Scientist: The starting design is a nanobody against the glycine cleavage system H protein from Planctomycetota. How does it sit?

Target: MLPQNFYYTKDHEWAAIDGDIATIGITDYAQHSLGEITYIELPSAKKHLKAHDILAVVESSKAASDVYSPLAGTVFAVNDELSSRPELMNNDCYNDGWICKIKISSPAEVKNLMTAAQYEAYLKKI

Starting nanobody: QVQLVESGGGLVQAGGSLTLSCVASGRTFDLANVGWFRQAPGKEREFVAAINVEFDYTNYADSVKGRFTISRDDAKNTVYLQMNSLKPEETAVYYCAATNRATDITKGKFYDYWGQGTQVTVSS

This is the structural model for those sequences.
Amino acid sequence: MLPQNFYYTKDHEWAAIDGDIATIGITDYAQHSLGEITYIELPSAKKHLKAHDILAVVESSKAASDVYSPLAGTVFAVNDELSSRPELMNNDCYNDGWICKIKISSPAEVKNLMTAAQYEAYLKKI
Amino acid sequence: QVQLVESGGGLVQAGGSLTLSCVASGRTFDLANVGWFRQAPGKEREFVAAINVEFDYTNYADSVKGRFTISRDDAKNTVYLQMNSLKPEETAVYYCAATNRATDITKGKFYDYWGQGTQVTVSS
Repeated sequence: MLPQNFYYTKDHEWAAIDGDIATIGITDYAQHSLGEITYIELPSAKKHLKAHDILAVVESSKAASDVYSPLAGTVFAVNDELSSRPELMNNDCYNDGWICKIKISSPAEVKNLMTAAQYEAYLKKI
Repeated sequence: QVQLVESGGGLVQAGGSLTLSCVASGRTFDLANVGWFRQAPGKEREFVAAINVEFDYTNYADSVKGRFTISRDDAKNTVYLQMNSLKPEETAVYYCAATNRATDITKGKFYDYWGQGTQVTVSS
């Protein structure tokens, strides 16, 4: 079930926003499309991102896929659990499967993201 | 290379308040996260609250949210935990912890430096 208070991208990333902090991960649609995730290249701490910069690379049994940042910001936390337990992105993508947290640098960009309702409608068209 | 000393523990009645202090010394300028964990007798150590010192990002365990507040005073290299509306089940040894890693602030296994702890006892 899609978290109703998250924001979403057309590339199947989510952002959970609290003040000027965003927690970022991949959606259930993305993890199903990837299959069994076996590895992630996590972003470096203090990396500066623009919206749609690559923040991580996820590898599965079927493919490798880039994960794009929904928002501009600076990485200040990464989920080190994913180095030994990448399957958390399959099994708990909206919670323990989070990838990184950023300090948002351009808050106005949030208006460019989809709400849960908009993302659900988007998923029906693809 | 970092030493942490907790203070401010003691005996308090249920509904009361305490402020814990954690003073850091040594090579403190590289610290990323400072947090508080607690351990009741016979229980696993659990996360209470933490702060990322660069961005002032704070996180709280659900059980303490709204009652506890973490804050810091950089001039004194001190992190505080204000504990209000204390409950008897919050009786525990409270530990200050710190790490220079920009990682999950809520996971004790990622903290490199630990204080010796301060006892908090909440009587009914």

Colleague: The structures and binding changes are all predictions, not measurements. Numbering runs sequentially along each chain. In CDR2, the binder's F55 rests on target F76 and K103, and Y57 on target I21, F76 and K101. In CDR3, A102 hydrogen-bonds backbone to backbone with target V78, T103 hydrogen-bonds to target D80, and K109 forms a salt bridge with target E81. The binder's D104 lies against target W98, and F110 against target D80.

Scientist: Take A102L/T103I/F110L, at the residues meeting target V78 and D80. Is it correct that this mutant outperforms the start?

Colleague: No, it is predicted to underperform badly, with no reliable binding pose. Isoleucine lacks threonine's hydrogen-bonding hydroxyl, but three simultaneous changes leave the blame unassigned.

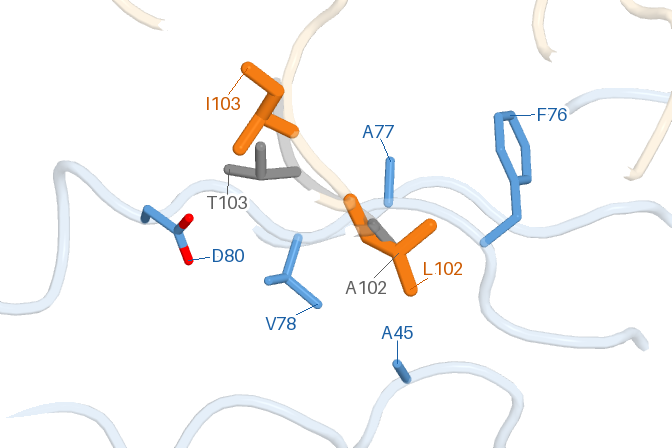
A102L and T103I near target F76, V78 and D80, with old side chains gray, new ones orange and target residues blue. These views use one predicted model apiece and draw its polar contacts as dashes; the text counts only contacts that most of the models share.

Scientist: In V53L/E54D/F55I, V53 has no lasting contact, E54 grazes target K46, and F55 meets target F76 and K103. Does it retain less affinity?

Colleague: No, it is predicted to hold more, and becomes the baseline. The new residues keep the same contacts, while the binder's Y57 loses target K101. Isoleucine apparently suffices against F76, but the contacts don't explain the gain or single out a mutation.

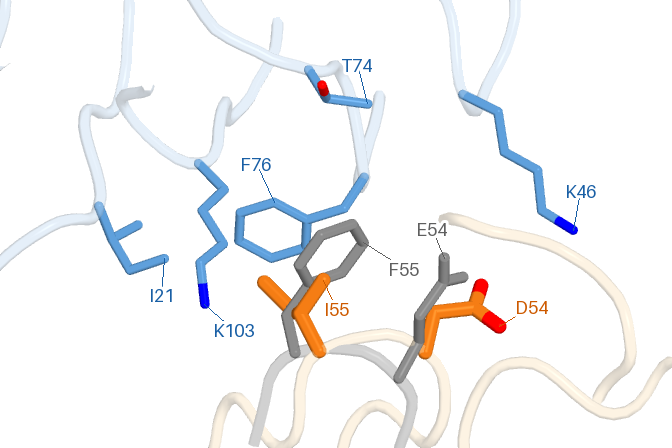
F55I and E54D near target K46, F76 and K103.

Scientist: D54A/T103K/D104F changes the residues touching target K46, D80 and W98, respectively. Someone suggests it binds more poorly than the baseline. Are they right?

Colleague: Yes, far more poorly in the prediction, and its placement is uncertain. Lysine might seem suited to an aspartate, and phenylalanine to a tryptophan, but both add bulk that may not fit.

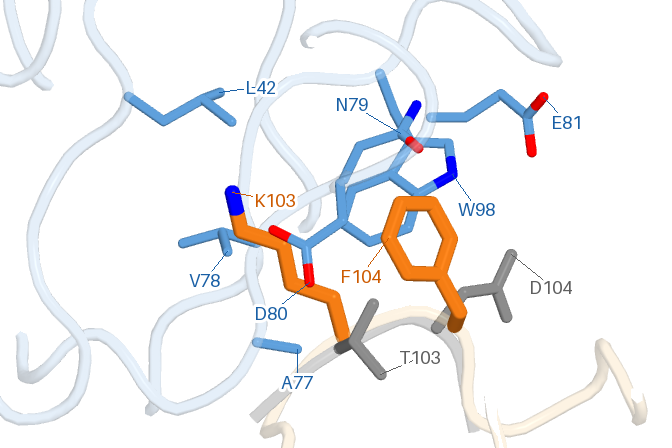
T103K and D104F laid onto the earlier design's pose, near target V78, D80 and W98.

Scientist: Would ordering A102M/D104S/K109R give me a better binder? The old residues meet target V78, W98 and E81.

Colleague: No, expect a much worse one, without a convincing pose. Arginine keeps the positive charge, so crowding from methionine or the lost aspartate may matter more, though this mutant can't separate them.

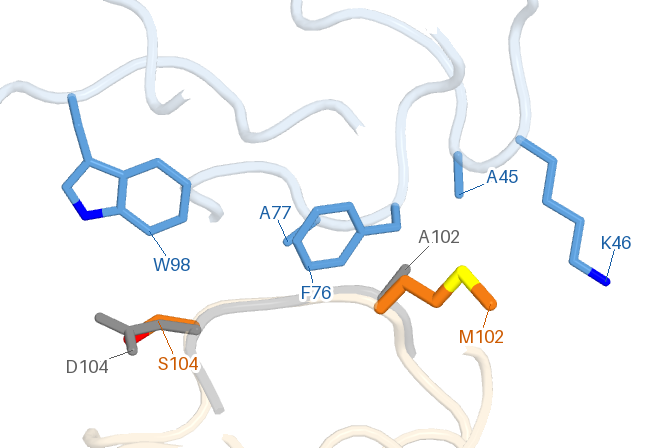
A102M and D104S near target A45, F76 and W98.

Scientist: T103 hydrogen-bonds to target D80. What's T103M alone likely to do to binding?

Colleague: Likely diminish it sharply. No dependable pose emerges. Methionine is longer and has no hydroxyl to offer the carboxylate, which suggests this spot needs a small hydrogen-bond donor.

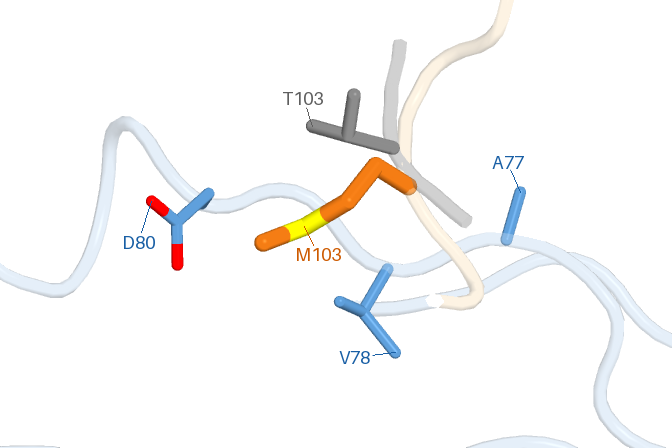
T103M beside target A77, V78 and D80.

Scientist: I55 sits against target F76 and K103. Is it fair to say I55T outperforms the baseline?

Colleague: No, it falls far short in the prediction and has no trustworthy pose. Phenylalanine and isoleucine both serve here, so the smaller, polar threonine probably gives too little hydrophobic cover to F76 and the hydrocarbon stem of K103.

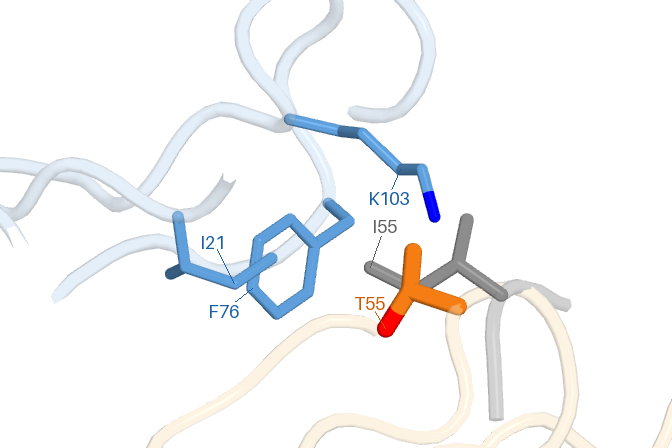
I55T beside target I21, F76 and K103.

Scientist: D104 lies against target W98. Does D104N retain less affinity?

Colleague: Yes, it is predicted to retain less. Asparagine still touches W98, so the contacts don't account for the drop. With the shape nearly unchanged, I infer that the negative charge matters, perhaps in holding the loop's conformation.

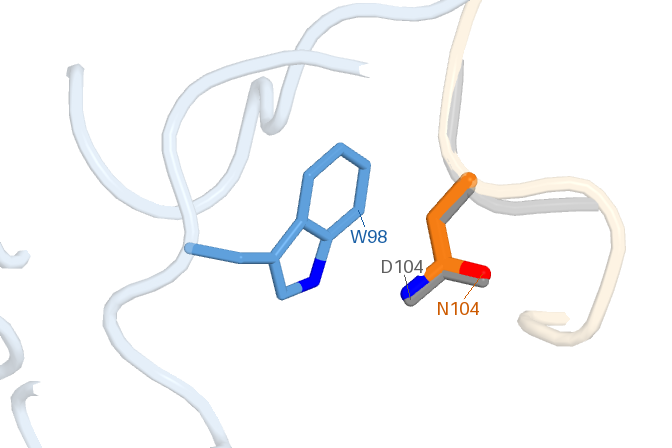
D104N beside target W98.

Scientist: K109 makes the salt bridge with target E81. Is it true that K109Y binds more poorly?

Colleague: Yes, the modelled binding is much weaker. Tyrosine finds no stable contact with the target. A neutral ring cannot replace the charge pairing, which is probably an important anchor.

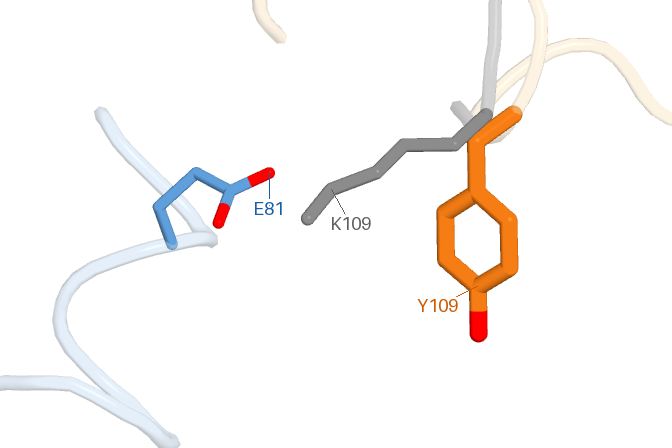
K109Y near target E81.

Scientist: Y57 now covers target I21 and F76. Would Y57K be a better binder to order?

Colleague: No, a far worse one is predicted, with no clear placement. Lysine likely makes a poor substitute for a broad ring on this hydrophobic patch, and its charge may be unwelcome near target K101.

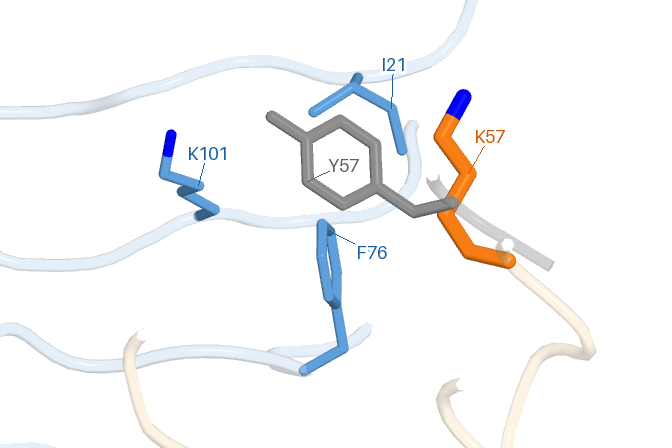
Y57K near target I21, F76 and K101.

Scientist: A32, in CDR1, has no persistent contact with the target. What is A32V likely to do?

Colleague: Likely enhance binding, so it joins the baseline. Valine makes no persistent contact either. It might steady the loops by filling space within the nanobody, but that is conjecture.

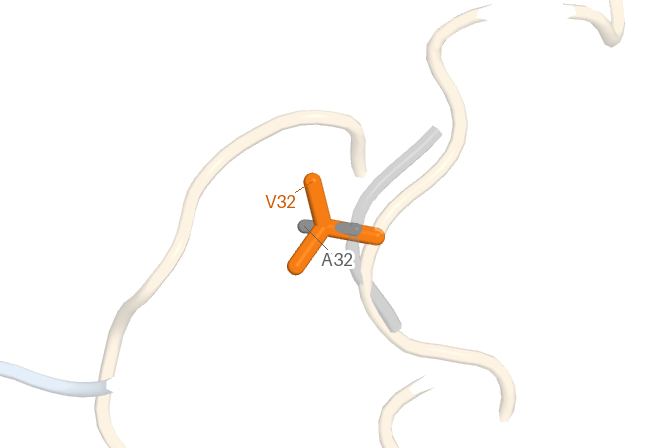
A32V, with no target residue close enough to be drawn.

Scientist: F110 rests against target D80. Am I correct that F110V outperforms this new baseline?

Colleague: No, it is predicted to underperform. Valine loses steady contact with the target. The binder's T103 gains a hydrogen bond to the backbone of target V78, but D104 comes away from target W98. Removing the large ring seems to shift how CDR3 sits.

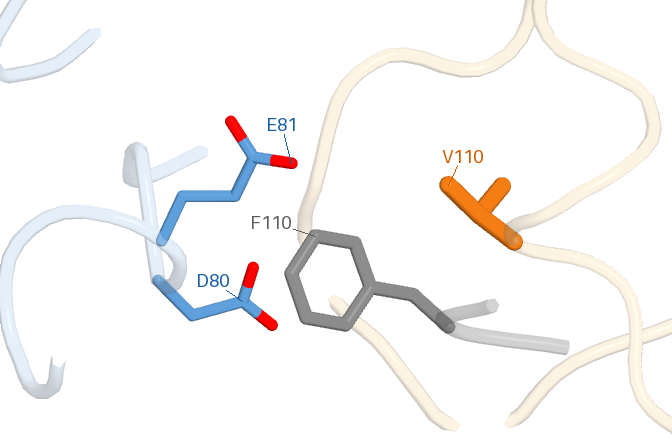
F110V near target D80 and E81.

Scientist: And F110M, replacing that same ring on target D80? Does it retain less affinity?

Colleague: Yes, less by prediction. Methionine leans on target E81 instead, and the binder's D54 gains a salt bridge with target K46. However, T103 now only touches D80, without the hydrogen bond. Both replacements suggest that phenylalanine helps position the loop, and a new salt bridge evidently needn't mean a net gain.

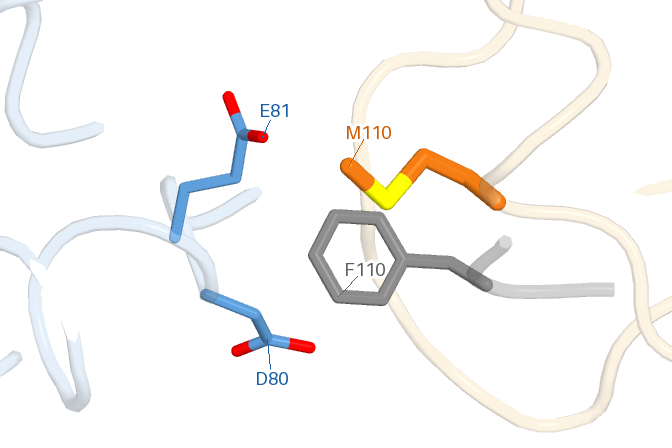
F110M near target D80 and E81.

Scientist: D54N/K109R/F110Y alters the residues at target K46, E81 and D80, respectively. Would you agree with someone who says it binds more poorly?

Colleague: Yes, the prediction is far poorer, and no pose is well supported. Each swap is conservative, yet together they remove a charge and enlarge two neighbouring side chains. The fit around D80 and E81 may be tight, though no one mutation can be blamed.

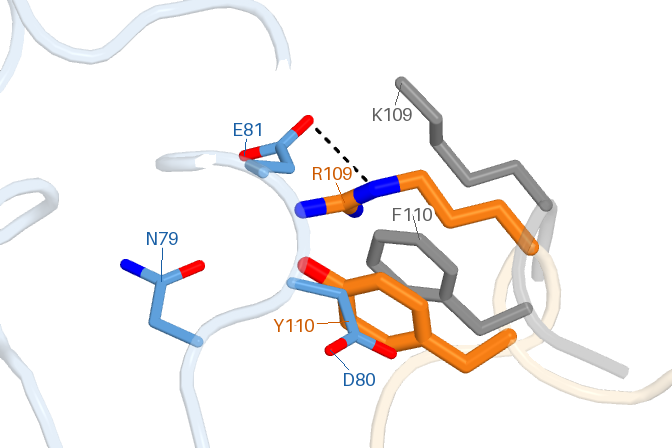
F110Y and K109R near target N79, D80 and E81.

Scientist: F29, in CDR1, has no sustained contact with the target. Would ordering F29D get me a better binder?

Colleague: Yes, a better one is expected, and it becomes the baseline. Aspartate has no sustained contact either, so the interface offers no explanation. An effect on loop shape or overall charge is possible.

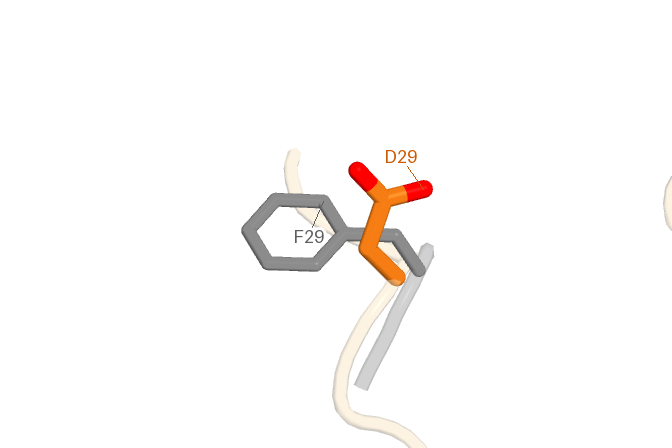
F29D, with no target residue near enough to be shown.

Scientist: What's A102L/D104G/F110L likely to do? Those positions meet target V78, W98 and D80.

Colleague: Likely weaken binding greatly, leaving no credible pose. It gives up the aspartate and the ring, whose separate replacements were each unfavorable. Glycine may also loosen the loop, and leucine at 102 adds bulk.

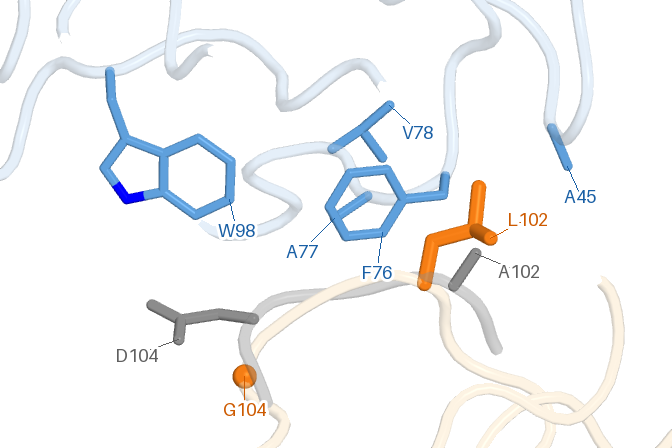
A102L and D104G near target F76, V78 and W98.

Scientist: A102 bonds to target V78 through its backbone. Is it correct that A102L alone outperforms the baseline?

Colleague: No, it is predicted to do far worse, and its position on the target is unresolved. Leucine has the same backbone groups, but the bond requires the chains to approach closely, which a larger side chain probably prevents. That could also contribute to the losses in the combinations containing A102L or A102M.

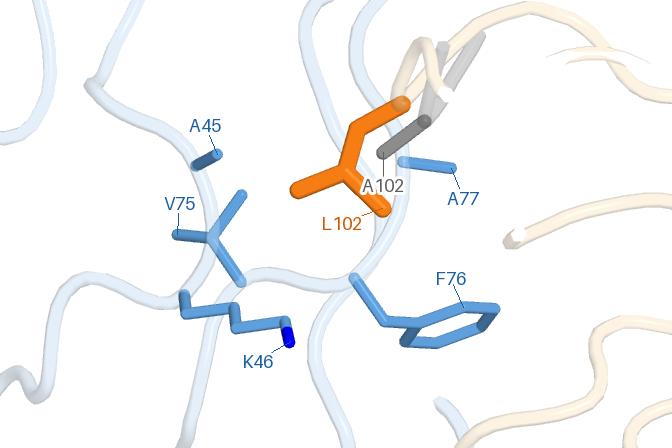
A102L beside target A45, F76 and A77.

Scientist: Which design comes out best overall?

Colleague: The one carrying F29D/A32V/V53L/E54D/F55I. It is predicted to bind far better than the start, with a confidently modelled interface and CDR3 unchanged.

Its sequence: QVQLVESGGGLVQAGGSLTLSCVASGRTDDLVNVGWFRQAPGKEREFVAAINLDIDYTNYADSVKGRFTISRDDAKNTVYLQMNSLKPEETAVYYCAATNRATDITKGKFYDYWGQGTQVTVSS

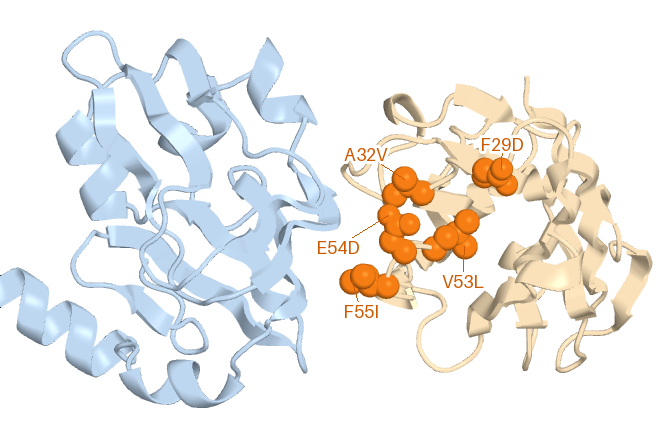
The final complex, with the target pale blue, the binder pale orange and side chains that differ from the start as orange spheres.

Scientist: So what does this target want from a binder?

Colleague: The predictions favor hydrophobic cover for the target's strand surface around I21, F76 and K103, supplied by the binder's I55 and Y57. In CDR3, they favor a small A102 that lets the backbone reach target V78, the T103 hydroxyl for target D80, and a positive K109 for target E81. They also prefer aspartate at 104 beside target W98, and phenylalanine at 110 against D80.

They argue against bulk at 102 or 103, a small polar residue at 55, lysine at 57, neutralizing 104 or 109, and giving up the ring at 110. The predicted gains come from the combined CDR2 change and from D29 and V32 in CDR1, so keep the CDR3 contacts and explore the loops around them.